# Editing a helical minibinder against ferredoxin

The starting design is a 66-residue minibinder with three helices and many lysines and arginines. It has no settled position on its target, ferredoxin, so there are no starting contacts to rely on. Every structure and binding outcome here is computed rather than measured.

Target sequence: MPFFTGSIVIEKNLSCEHLLFIDIHQGELNIADNSNKVPENVSGSYYVDEECIGCELCVDTAPDNFKMAEDGTHAYVYKQPEGDSETELSDEALSSCPVDAIGDDG

Starting binder: PPPPMKESRAYKRIAELLRALVRGEPVSAGEFRRALDALLREHPGEEARRKARKLWRVYERLAARQ

Edits always refer to binder residues, and each variant is built on the best design so far.

## K6->R / R33->K

The prediction for K6->R / R33->K is essentially unaltered binding. Position 6 is in a loop and position 33 is in helix 2. Both swaps keep the positive charge, and the binder still has no clear placement. The starting design stays.

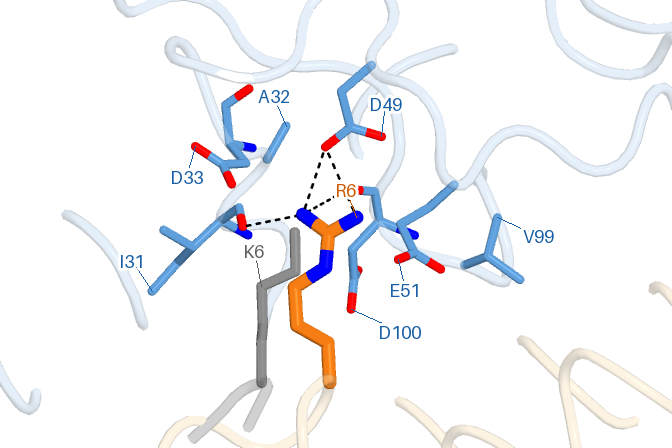
K6->R near target I31, V99 and D100, with the old side chain gray, the new one orange and target residues blue. Throughout, dashed lines are the polar contacts of just the one model drawn; the text counts only contacts that most of the models share.

## R19->S / R33->G

For R19->S / R33->G, we'd expect weaker binding than the starting design's. Helices 1 and 2 each lose a positive charge, and glycine tends to loosen a helix. Either could hurt against this acidic target, though there is no reliable complex to check.

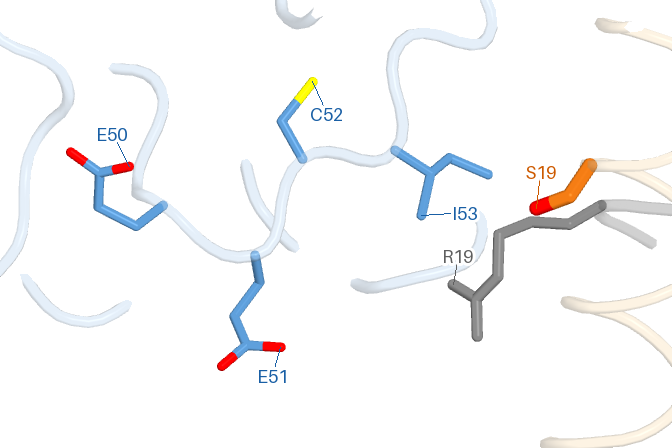
R19->S with target E50, E51, C52 and I53.

## R33->L / R50->W

Introduce R33->L / R50->W and you get no real shift in predicted binding. Hydrophobic side chains replace arginines in helices 2 and 3, but the docking stays uncertain, and neither edit is kept.

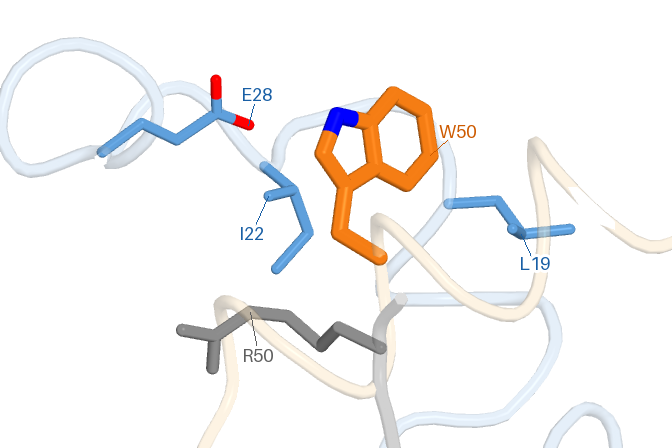
R50->W with target L19, I22 and E28.

## K6->E / L55->G

After K6->E / L55->G, modelled binding deteriorates. Neither design docks convincingly, so any reason is an inference: the acidic target may repel the new glutamate, or glycine may destabilize helix 3.

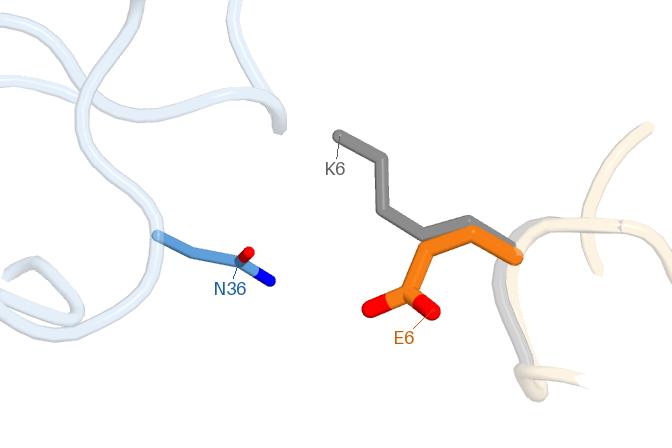
K6->E near target N36, with the old binder laid onto the new pose.

## K51->S / V58->L

The predicted effect of K51->S / V58->L is detrimental. Helix 3 loses a positive charge at one position and gains bulk at another. With the placement still unresolved, contacts can't explain the decline.

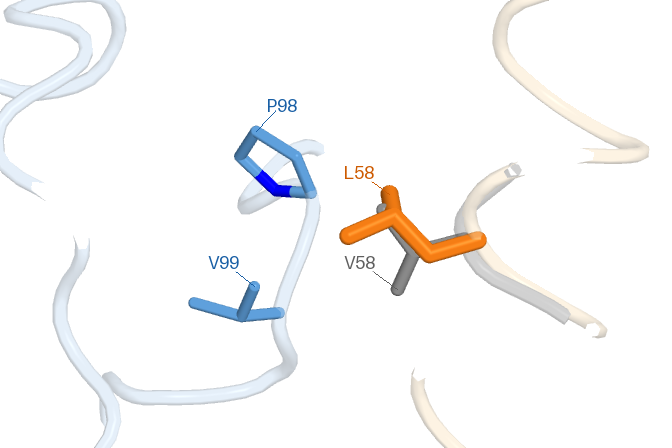
V58->L near target P98 and V99, with the old binder laid onto the new pose.

## K6->R / K51->R

K6->R / K51->R comes out with computed binding about unchanged. Arginine keeps the charge and offers more hydrogen-bond donors, yet the binder finds no definite site. The starting design remains the best design so far.

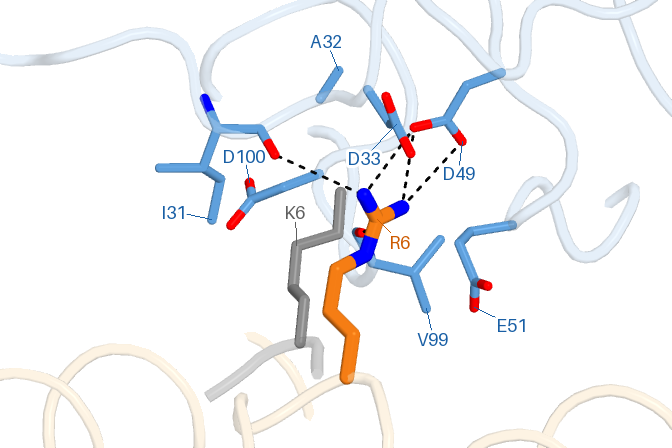
K6->R with target I31, D49, E51 and D100.

## R57->A / R61->L

With R57->A / R61->L, we'd expect stronger binding than the starting design's. The binder now takes a defined position, with its L61 in helix 3 resting against target L57. Binder A57 makes no consistent contact.

Leucine plausibly suits that hydrophobic partner better than a charged arginine does, although the two edits aren't separated here. Both are carried forward.

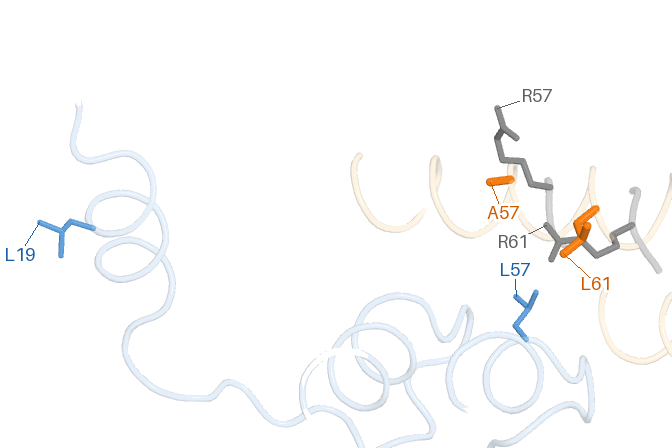
R57->A / R61->L with target L19 and L57.

## K6->Y / K51->L

Make K6->Y / K51->L and you get a large decline in predicted binding. In the best design so far, binder K6 hydrogen-bonds to the backbone of target I31, V99 and D100. Binder K51 bonds to the backbone of target P98 and forms a salt bridge with target D100.

Neither replacement offers an ammonium group to these oxygen atoms, which may be why the variant loses its defined placement. Both lysines stay.

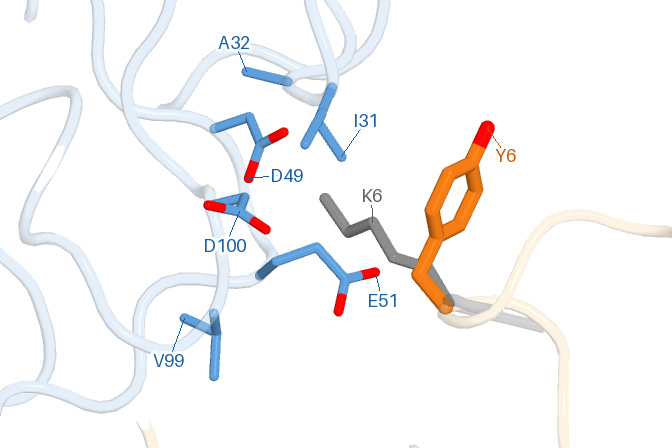
K6->Y laid onto the earlier pose, near target I31, V99 and D100.

## K51->T / V58->L

After K51->T / V58->L, modelled binding remains comparable. Binder T51 gives up the lysine's links to target P98 and D100, while binder L58 keeps valine's contact with P98 and also reaches target I53.

The binder shifts, losing hydrogen bonds from its R19 and K54 to the backbone of target E51 and S95, respectively, along with its L55 contact on P98. The new packing may offset these losses, but the edits aren't kept.

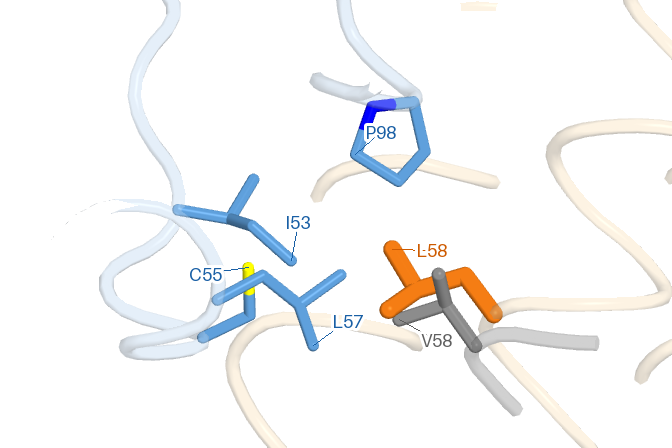
V58->L with target I53, C55, L57 and P98.

## K6->M / L61->G

The computed effect of K6->M / L61->G is unfavorable. Methionine has roughly lysine's length but can't make its hydrogen bonds to the target backbone, and glycine leaves no side chain to meet target L57. Either loss could explain why the docking becomes uncertain.

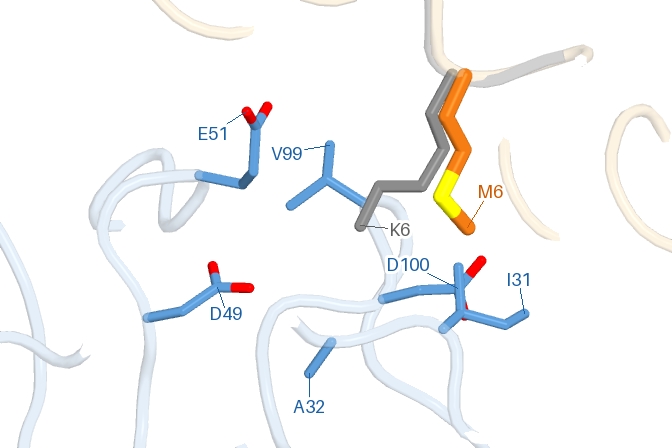
K6->M laid onto the earlier pose, near target I31, V99 and D100.

## R19->V / R65->S

The prediction for R19->V / R65->S is impaired binding. Binder R19 hydrogen-bonds to the backbone of target E51 and lies against target I53, whereas binder R65 only grazes target C55. The shorter replacements probably can't span those distances, and the variant has no dependable placement.

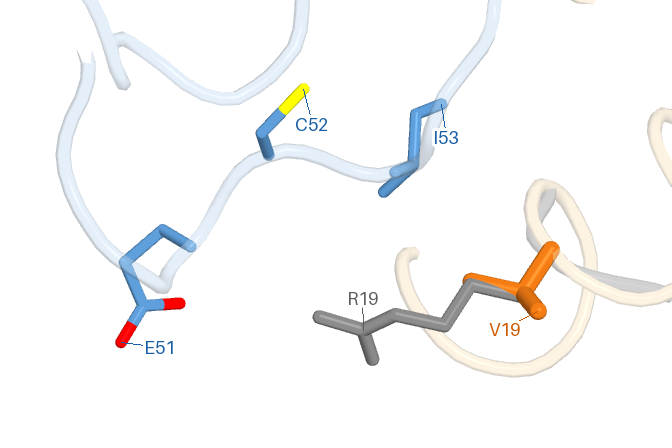
R19->V laid onto the earlier pose, near target E51, C52 and I53.

## Y11->V / L62->Y

For Y11->V / L62->Y, we'd expect weaker binding than the best design so far. Valine removes the hydrogen bond from binder Y11, in helix 1, to the backbone of target V99. Tyrosine may also be too bulky where binder L62 meets target C55. The complex is no longer well defined, and either edit could be responsible.

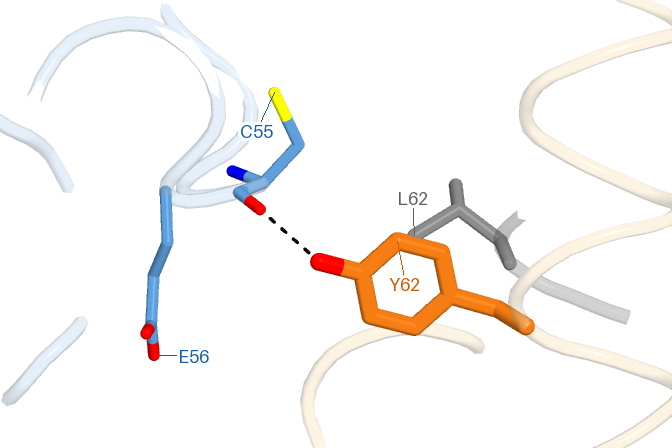
L62->Y with target C55 and E56.

## K6->S / A57->R

Introduce K6->S / A57->R and predicted binding declines. Serine is probably too short to reach the target backbone that binder K6 engages. Binder A57 has no regular partner to lose, but restoring arginine there could carry its own cost. The binder's position becomes unclear.

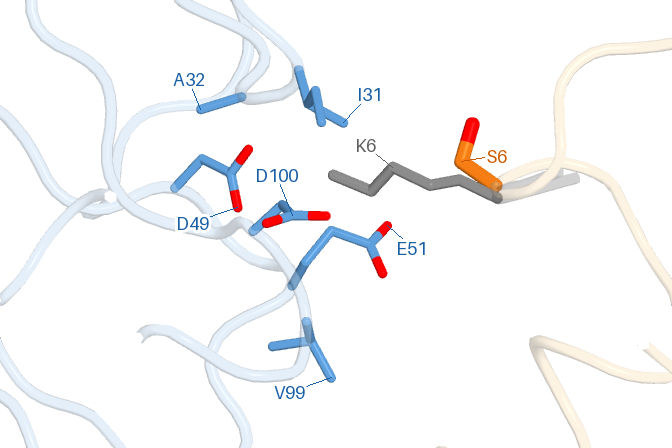
K6->S laid onto the earlier pose, near target I31, V99 and D100.

## L39->F / L55->W

After L39->F / L55->W, modelled binding improves greatly. Binder position 39, in helix 2, has no lasting target contact before or after. Binder W55 keeps leucine's packing against target P98 and adds a hydrogen bond to its backbone. An indole suits that spot, offering a flat face for the proline ring and an NH for a carbonyl.

The binder also moves. Its Y11 gains a hydrogen bond to target D100, its V22 meets target I53, and its E47 comes near the like-charged target E28. Binder L18 leaves I53, and binder K51 and K54 lose their bonds to the target backbone. W55 is the more visible explanation, but F39 could help through the fold. Both are carried forward.

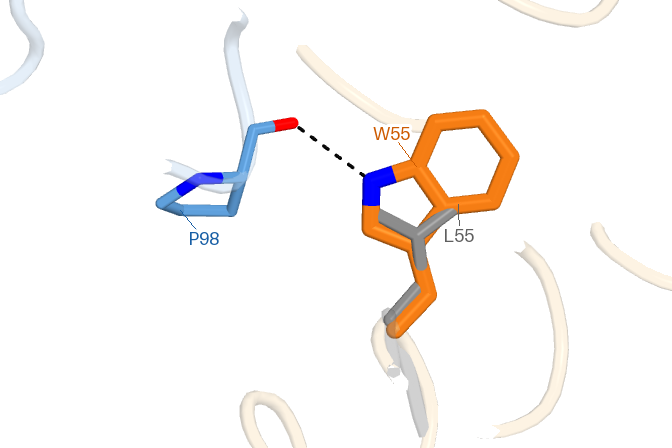
L55->W at target P98, with the old binder laid onto the new pose.

## Y11->M / W56->H

The predicted effect of Y11->M / W56->H is severely detrimental. Binder Y11 sits against target V99 and D100 and hydrogen-bonds to both, and methionine has neither its ring nor its hydroxyl. That loss may be what unsettles the docking, although binder W56, which has no stable target contact, could matter to the fold.

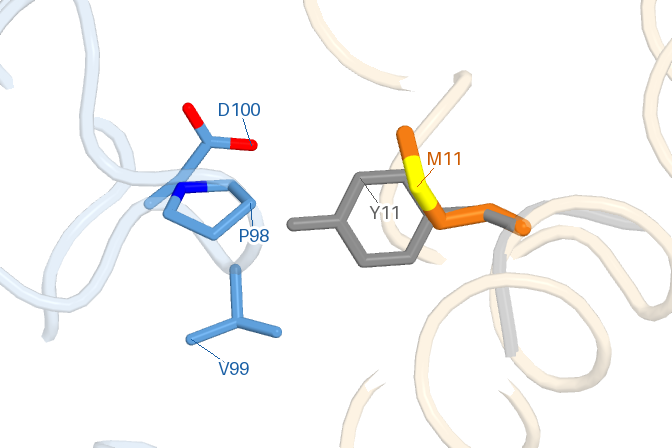
Y11->M laid onto the earlier pose, near target P98, V99 and D100.

## R33->F / E47->N

R33->F / E47->N leaves computed binding about where it was. In helix 3, N47 removes the negative charge close to target E28 and touches target G27. Binder position 33 stays off the interface. Relieving that apparent repulsion brings no net gain in this pair, so neither edit is kept.

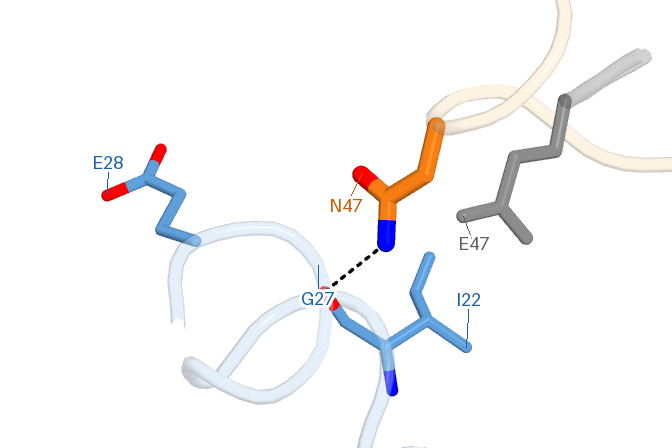
E47->N with target I22, G27 and E28.

## E7->A / R23->D

For E7->A / R23->D, we'd expect stronger binding than the best design so far. Neither loop position 7 nor helix 1 position 23 consistently touches the target, before or after, so direct contacts don't explain the gain. Both edits are carried forward.

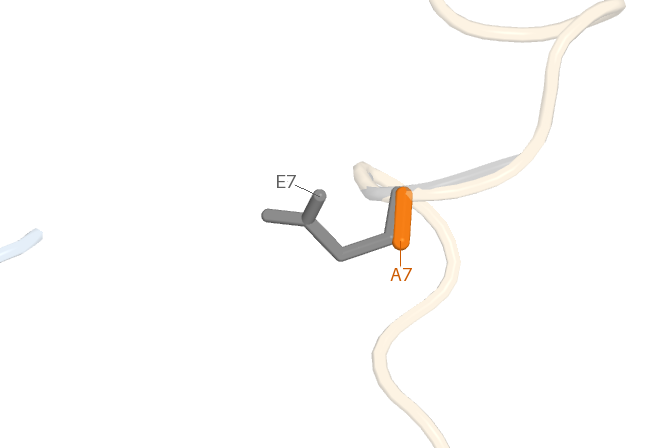
E7->A with the old binder laid onto the new pose and no target residue close enough to draw.

## M5->I / Y11->M

Make M5->I / Y11->M and you get a steep drop in predicted binding. Binder M5, in the loop, has no steady partner, while binder Y11 bonds to the backbone of target V99 and to target D100. The placement is lost again. Two large declines now share Y11->M, which points toward the tyrosine without isolating it.

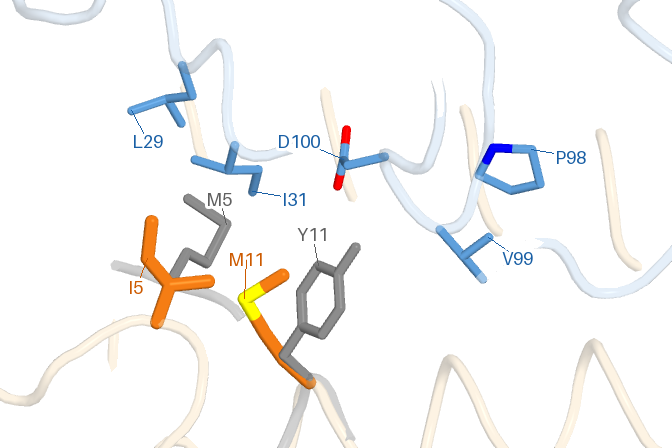
M5->I / Y11->M laid onto the earlier pose, near target I31, V99 and D100.

## K54->L / V58->L

After K54->L / V58->L, modelled binding deteriorates sharply. Binder K54 only brushes target S95, and L54 finds no regular partner. Binder V58 touches both target L57 and P98, but L58 keeps only P98.

The binder shifts, so its W55 no longer packs against P98, and its R65 loses a hydrogen bond to the backbone of target C55 and a salt bridge with target D60. V58->L is tolerated alongside K51->T in an earlier design, so leucine's size alone is an incomplete explanation. The different pose or K54->L may matter.

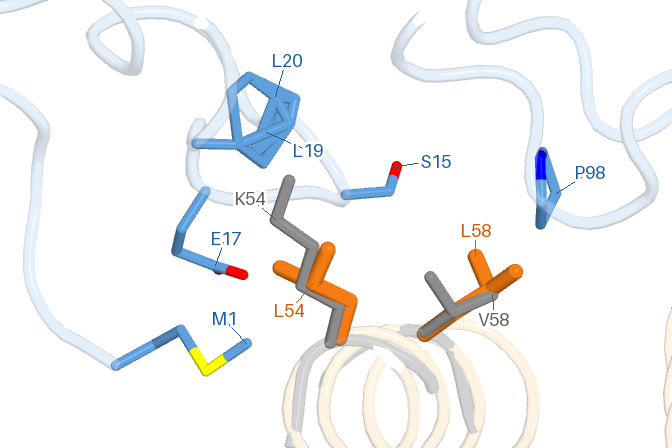
K54->L / V58->L near target L19, L20 and P98, with the old binder laid onto the new pose.

## The resulting design

The best design overall carries E7->A / R23->D / L39->F / L55->W / R57->A / R61->L. It is predicted to bind far better than the start, with a well-defined interface.

Final binder: PPPPMKASRAYKRIAELLRALVDGEPVSAGEFRRALDAFLREHPGEEARRKARKWWAVYELLAARQ

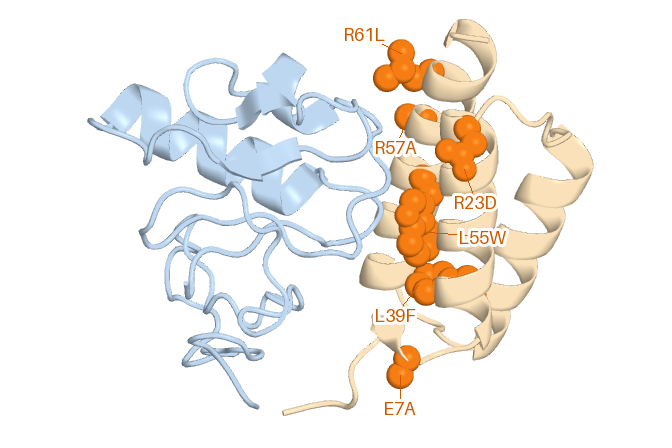
The whole complex, with ferredoxin pale blue, the binder pale orange and side chains that differ from the start as orange spheres.

## What this target wants from a binder

The predictions favor hydrogen-bond donors and aromatic rings around the target's P98, V99 and D100 loop. Binder K6 reaches the backbone of target I31 and D100, binder Y11 bonds to V99 and D100, and binder W55 both covers P98 and bonds to its backbone. Binder K51 adds a salt bridge to D100, though one variant loses it without a net cost.

Beside that loop, they favor hydrophobic side chains: binder L18 on target P98, V22 on target I53 and C55, V58 on target L57 and P98, and L61 on target L57. Long arginines complete the interface, with binder R19 along target I53 and binder R65 engaging the target's C55 backbone and D60.

They argue against replacing binder K6 with a neutral or acidic residue, removing the Y11 side chain, or putting glycine in the helices, and extra bulk at binder position 58 shows no benefit. Because every edit comes paired with another, these single-position preferences remain inferences.